# A nanobody against a bacterial BRCT domain-containing protein

The starting design is a 119-residue nanobody that sits against a helix and a neighbouring strand of its target, a bacterial BRCT domain-containing protein. All structures and outcomes here are computed, not measured in an assay.

Target: MRKAYLLVHSETLGSRDQVKAVLNRLPEVLTWRYDLPHSFYILSEADAGTLARRIREESGNKGRFIVTEIASNKYGWLTPESWYLINQKRTKPKS

Starting design: QVQLVESGGGLVQAGGSLRLSCGASGTLFGISYMGWYRQASGKQRELVASIDGPNKTRYADSVKGRFTISRDNAKNTVYLQMNSLKPEDTAVYYCKALLETRRGAASYWGQGTQVTVSS

This is the structural model for those sequences.
């Protein structure tokens, strides 16, 4: 099943563009979005441990980050596209 | 929806060459990444070659010097030229494209094309 993850990372994992490139290469990553610095929302069918291992491997086996599944108990101020991805686990359709 | 169609797979003798094509159709408003992946029977899907943004190419170590990825942006098509093929290259090859929008990207996959390299 698809799960929505929050990835929060340090600069030692990479810049936004470097982390984007890593996520783009991973078959475990279905979709990503960002709204906040040093973070991504990620859709994946993999568990957190597998996703984290693959991200670290593809980033050169270095850098600090956390990947956590986004629970139902959540609130915040994000774009509609990010909320749709998090809640529906799909990319928001174009209007 | 974006639809990806792979072609060019088949049976080839070791040392031979094949050229895979992956054409994208449908809503095409910003493909930022295209890549080829392969999955051998009983194994995990692995990246073979990718082209990201403005000509950033990457290759798996096992194919460097033998495979070349290229893209035709006008046609939203990516190619994989596979030379000096080995039996270890036998797999289903999948094309992936990412359509990047503002602050996000969605991946699309083709259904795959079989490549079989006989010794």
């Amino acid at each position: 099943m698809r799960k929505a993850y929050l990835l929060v990372h340090s600069e030692t994992l990479g810049s936004r563009d470097q982390v984007k490139a890593v996520l783009n290469r991973l078959p475990e990553v279905l979709t990503w979005r960002y709204d906040l610095p040093h973070s991504f929302y990620i859709l994946s069918e993999a568990d957190a441990g597998t996703l984290a291992r693959r991200i670290r491997e593809e980033s050169g086996n270095k850098g600090r980050f956390i990947v956590t599944e986004i629970a139902s108990n959540k609130y915040g101020w994000l774009t509609p596209e990010s909320w749709y991805l998090i809640n529906q686990k799909r990319t928001k359709p174009k209007s | 929806q974006v639809q990806l169609v792979e072609s060019g797979g088949g049976l080839v003798q070791a040392g031979g060459s094949l050229r895979l094509s992956c054409g994208a159709s449908g809503t095409l408003f910003g493909i930022s990444y295209m890549g080829w992946y392969r999955q051998a029977s009983g194994k995990q899907r692995e990246l073979v070659a990718s082209i990201d943004g403005p000509n950033k190419t990457r290759y798996a170590d096992s194919v460097k010097g033998r495979f070349t990825i290229s893209r035709d942006n006008a046609k939203n098509t990516v190619y994989l030229q596979m030379n000096s093929l080995k039996p270890e290259d036998t797999a289903v090859y999948y094309c992936k494209a990412l359509l990047e929008t503002r602050r996000g990207a969605a991946s699309y996959w083709g259904q795959g094309t079989q490549v079989t390299v006989s010794s």

Numbering is sequential along each chain rather than following an antibody scheme. The binder's CDR3 runs beside the target strand, with R103, A105 and S107 pairing backbone to backbone with target Y34, W32 and L30. Binder Y33, Y37, L47, R58, K96, L98 and W109 gather around target N24 to P27, where the helix gives way to a loop. Binder E100 and R103 form salt bridges with target K20 and D35.

Each variant is made from the current lead, the best design so far, and compared with it.

## A105G

A105G, in CDR3, ranks far higher than the starting design. Glycine gives up alanine's packing against target W32 but keeps the backbone hydrogen bond to it. Binder L98 now touches W32, E100 packs against target K20, and S107 bonds to the backbone of target V29. Removing the methyl group may let the loop settle closer along the strand. This variant becomes the current lead.

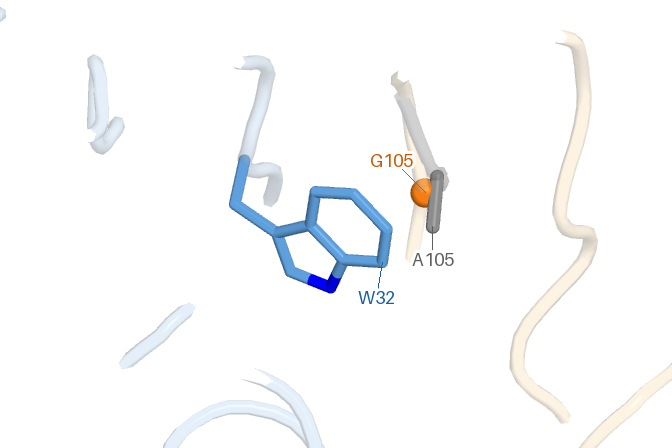
A105G beside target W32, with the old side chain in gray, the new one in orange and target residues in blue. Only one of the repeated predictions is pictured each time, with dashes for its possible hydrogen bonds; the discussion ignores those that don't recur across predictions.

## Y33W and G105L

Combining Y33W in CDR1 with G105L in CDR3 has a strongly negative predicted effect. In the current lead, Y33 rests on target N24 and R25 while G105 pairs with W32; the variant cannot be placed on the target with confidence. Both changes add bulk, so crowding is plausible, but neither can be singled out.

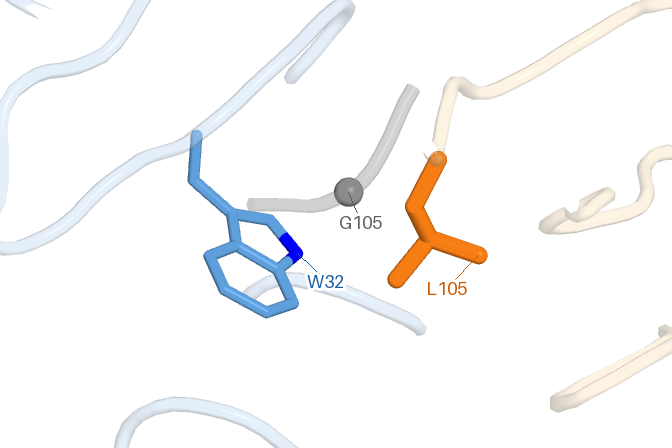
G105L near target W32, with the variant laid onto the current lead's pose.

## R58N and L98V

With R58N in CDR2 and L98V in CDR3, the design comes out ahead in the prediction. Asparagine still packs against target R25, without placing a positive charge beside it. Valine stays on target N24 but leaves W32, and binder Y37 regains its starting hydrogen bond to the N24 backbone. Relief of charge repulsion may help, though the two changes are not tested separately. Both are carried forward.

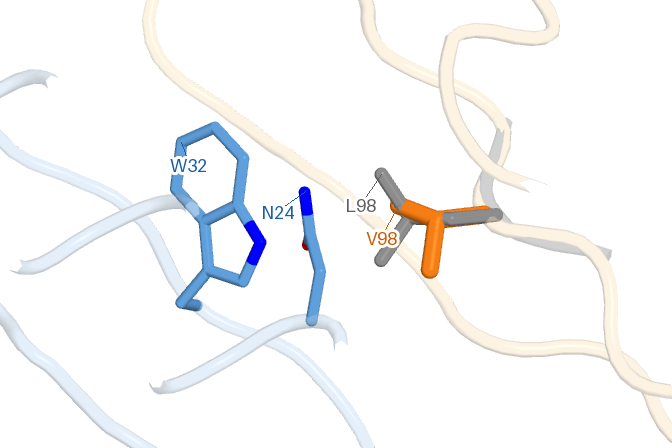
L98V with target N24 and W32.

## N58Y

N58Y ranks about level with the current lead. Tyrosine lies against target R25 just as asparagine does, suggesting that this CDR2 position accepts neutral side chains of quite different sizes. N58 stays.

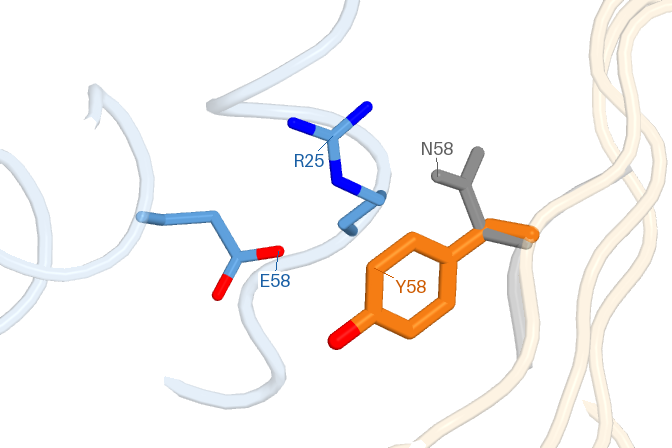
Binder change N58Y with target R25 and E58.

## R102K

The prediction is essentially unchanged by R102K. This CDR3 residue bonds to target R33 through its own backbone, which lysine supplies as well as arginine. The current lead keeps R102.

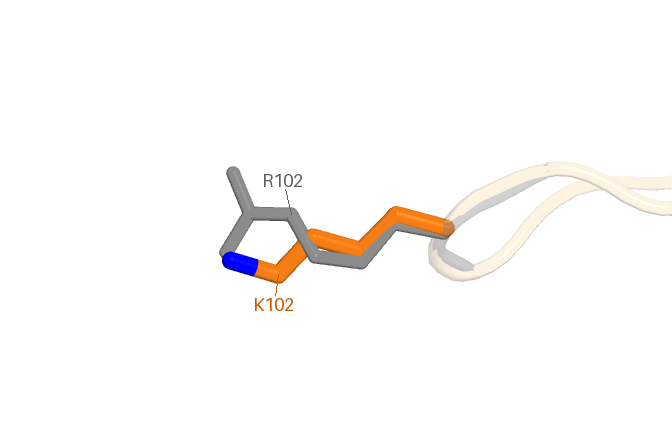
R102K, with no target residue close enough to be drawn.

## D52L

The D52L variant is expected to be a weaker binder. In CDR2, aspartate only grazes target A21 and N24, while leucine finds no lasting contact, and binder N58 slips off target R25. A small polar residue probably suits this polar edge better than a hydrophobic one.

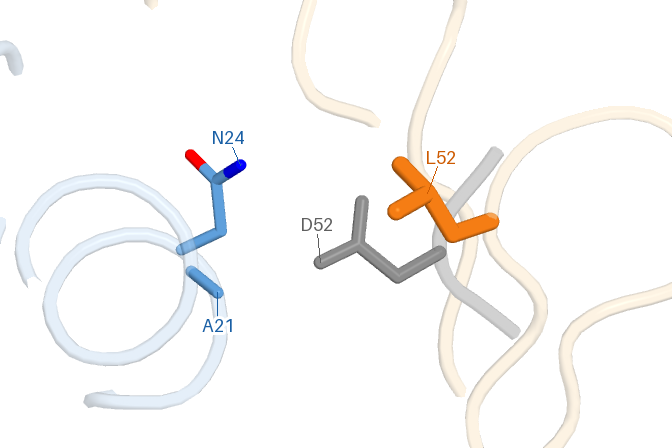
D52L near target A21 and N24.

## S32P and Y33N

Together, the CDR1 changes S32P and Y33N rank lower. Proline loses serine's faint contact with target N24, and asparagine only brushes N24 where tyrosine covers both N24 and R25. Binder E100 picks up a hydrogen bond to N24, but Y37 loses its bond to that residue's backbone. Losing the ring may be the cost, although proline could also disturb the loop.

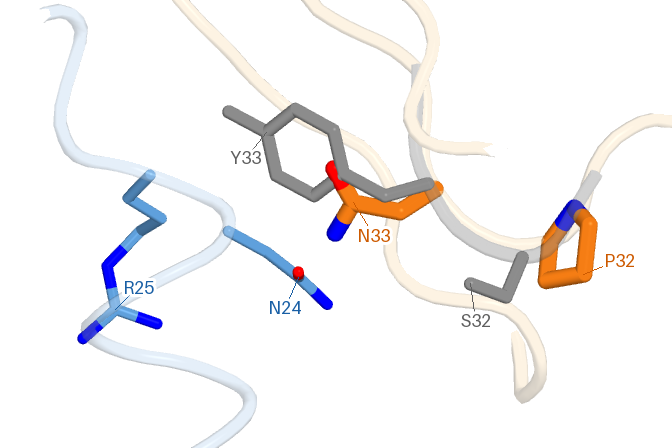
S32P and Y33N with target N24 and R25.

## E100Q

E100Q, in CDR3, has little predicted effect either way. Glutamine loses the salt bridge with target K20 but still packs against K20 and W32. Hydrogen bonds appear from binder D52 to target N24 and from the R102 backbone to target Y34. Either these compensate or the charge pair contributes little. E100 is retained.

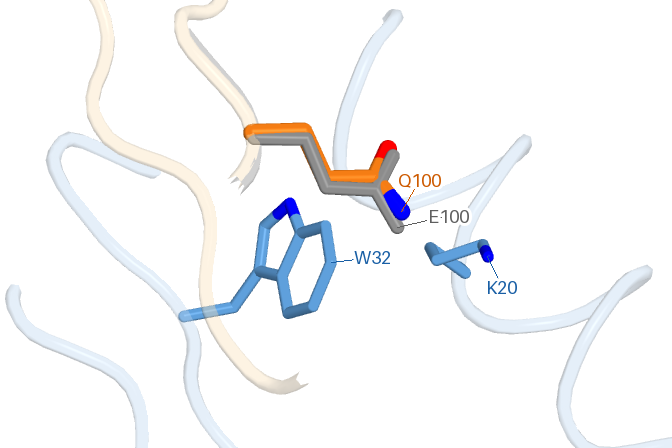
E100Q with target K20 and W32.

## G105S

G105S comes out behind in the prediction. Serine keeps the backbone pairing with target W32 and adds packing and another hydrogen bond there. However, binder S107 loses its pairing with target L30 and its bond to V29, and N58 leaves R25. As with alanine, a side chain here seems to gain local contact at the expense of the fit nearby.

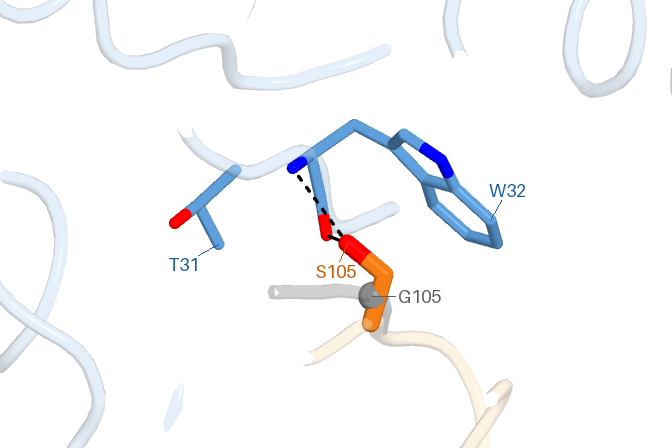
G105S beside target T31 and W32.

## S107D

S107D, in CDR3, ranks far lower. Serine bonds to the backbones of target V29 and L30 and packs against L30, whereas the aspartate variant has no reliable pose. A hydroxyl can donate a hydrogen bond to a backbone carbonyl; a carboxylate cannot, and would probably be repelled.

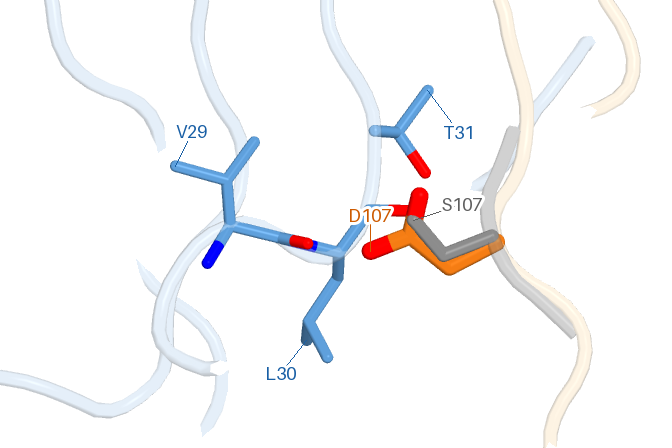
S107D near target V29, L30 and T31, with the variant laid onto the current lead's pose.

## Y33S

The predicted effect of Y33S is negative. Serine scarcely reaches target N24 and loses tyrosine's contact with R25. Binder Y37, K96 and S107 lose bonds to the backbones of target N24, L26 and L30, respectively, while E100 gains one to N24. With position 33 changed alone, the result suggests that the ring steadies the wider interface.

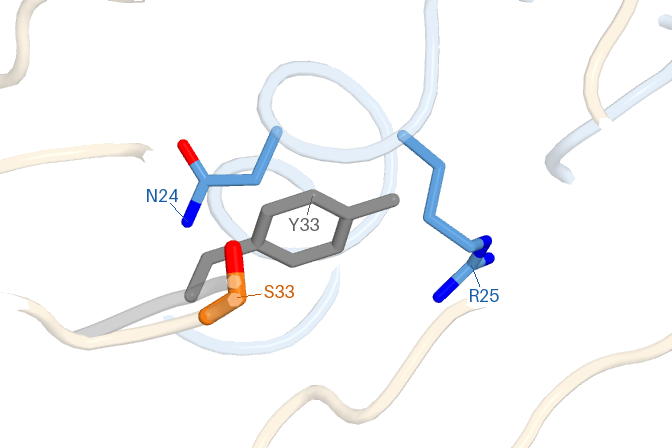
Y33S with target N24 and R25.

## G104R

G104R neither gains nor loses ground in the prediction. Glycine at this CDR3 position lightly touches target W32 and R33, while arginine packs against T31, R33 and T91. There is evidently room for a side chain, but a positive charge near R33 may offset the added contact. The change is not kept.

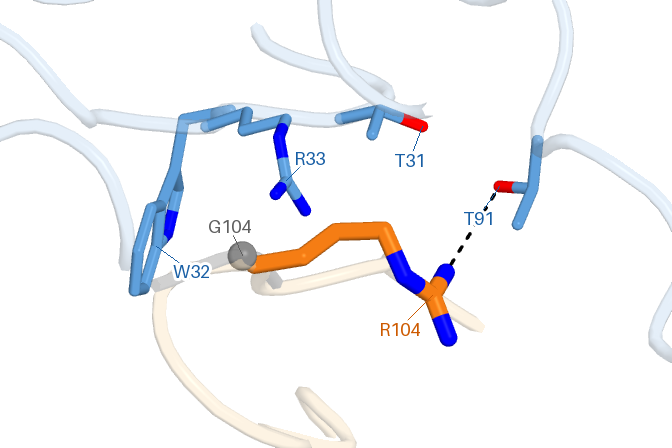
G104R with target T31, W32, R33 and T91.

## R103W and G105Y

A variant carrying R103W and G105Y, both in CDR3, is expected to bind more weakly. Tryptophan packs against target Y84, giving up arginine's backbone pairing and packing with Y34 and its salt bridge with D35. Tyrosine keeps the backbone bond to target W32 and packs against it. Binder E100 loses its contacts with target K20, and Y37 its bond to N24. The loop appears to shift, but the cost cannot be divided between the changes.

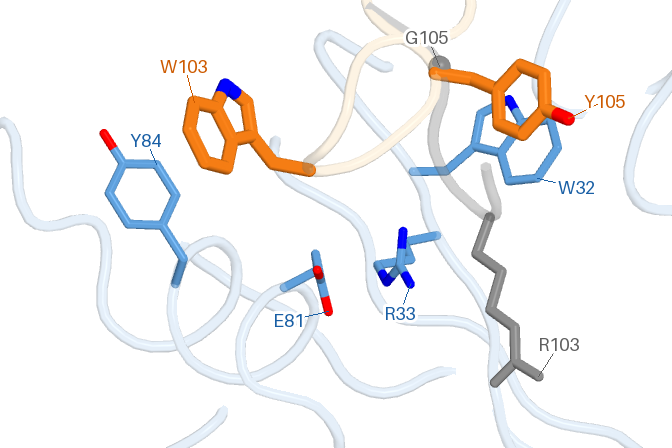
R103W and G105Y with target W32, R33, E81 and Y84, with the current lead laid onto the variant's pose.

## Y33E

Y33E falls far behind in the prediction. Despite the positive charge on target R25, glutamate makes no stable contact in place of tyrosine's packing on N24 and R25. Binder Y37, N58 and K96 lose contacts with target N24, R25 and L26, and new ones from R45 to target P27 and from E100 to N24 do not make up for them. The helix end seems to favor tyrosine's flat surface over an opposite charge.

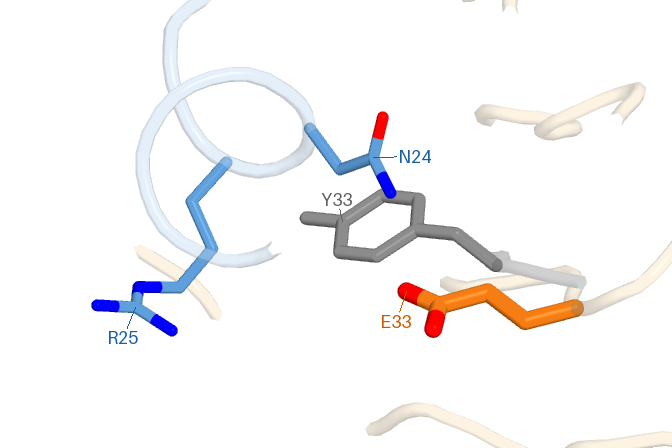
Y33E near target N24 and R25.

## K96H

The K96H variant is expected to be a much weaker binder. From the base of CDR3, lysine bonds to the backbones of target N24 and L26; histidine makes only glancing contact with N24. Binder L47 and N58 come off target R25, and Y37 loses its bond to N24 as E100 gains one. Carbonyls exposed at a helix's C-terminal end suit a long, positive donor, which the shorter, mostly neutral histidine probably cannot replace.

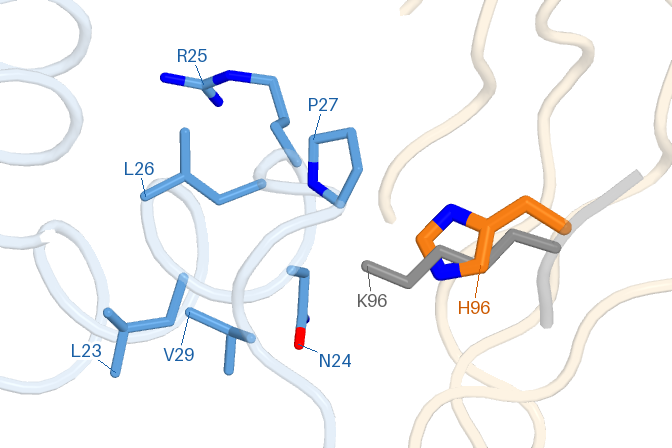
K96H with target L23 through P27 and V29.

## I31L

With I31L, the ranking stays about where it is. Neither side chain at this CDR1 position has a persistent target contact, and a new hydrogen bond from binder E100 to target N24 brings no clear benefit. I31 remains.

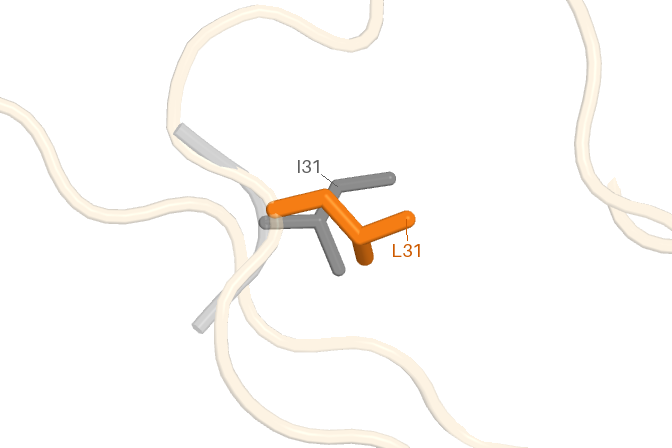
I31L, with no target residue near enough to be shown.

## G104T

G104T has a positive predicted effect. Where glycine only skims target W32 and R33, threonine packs against R33 and hydrogen-bonds to it. Binder D52 also gains a hydrogen bond to target N24. Unlike arginine, threonine offers R33 a compact, uncharged partner, which may explain the difference. The change is kept.

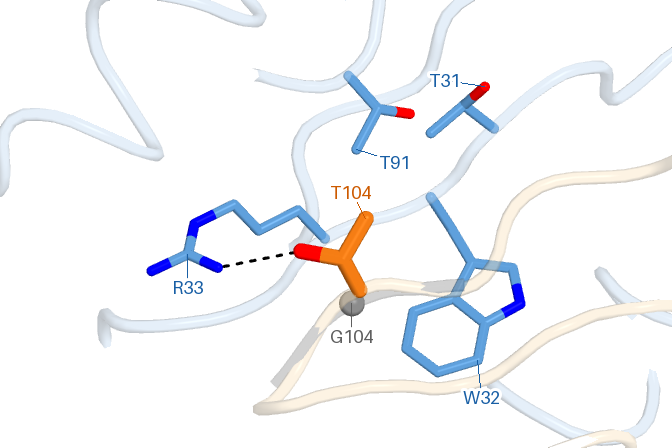
G104T with target T31, W32, R33 and T91.

## The final design

The best design overall carries R58N, L98V, G104T and A105G. It ranks far higher than the starting design, and its interface is predicted with confidence.

Final design: QVQLVESGGGLVQAGGSLRLSCGASGTLFGISYMGWYRQASGKQRELVASIDGPNKTNYADSVKGRFTISRDNAKNTVYLQMNSLKPEDTAVYYCKAVLETRRTGASYWGQGTQVTVSS

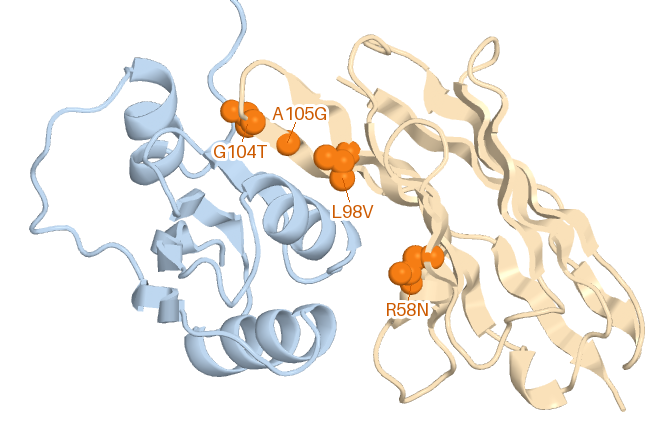
The final complex, with the target in pale blue, the binder in pale orange and side chains that differ from the start as orange spheres.

## What this target wants from a binder

The predictions favor a binder that holds both the helix end at target N24 to P27 and the strand from L30 to Y34. At the helix end, they favor lysine at binder position 96 to reach the backbone and tyrosine at 33 to cover N24 and R25. Binder Y37, L47 and W109 complete this patch but are never varied. Aspartate is preferred to leucine at 52, and a neutral residue at 58 appears suitable, although its gain comes only alongside L98V.

Along the strand, the predictions favor intact backbone pairing through binder positions 103, 105 and 107, with glycine at 105, serine's hydroxyl at 107 and a small polar threonine at 104 facing target R33. Positions 31, 100 and 102 tolerate the conservative changes tried.

The changes to avoid, by these predictions, are adding a side chain at 105, putting an acid at 33 or 107, shrinking Y33 and replacing K96 with histidine. Extra local contact is no help if it loosens the backbone hydrogen bonds around it.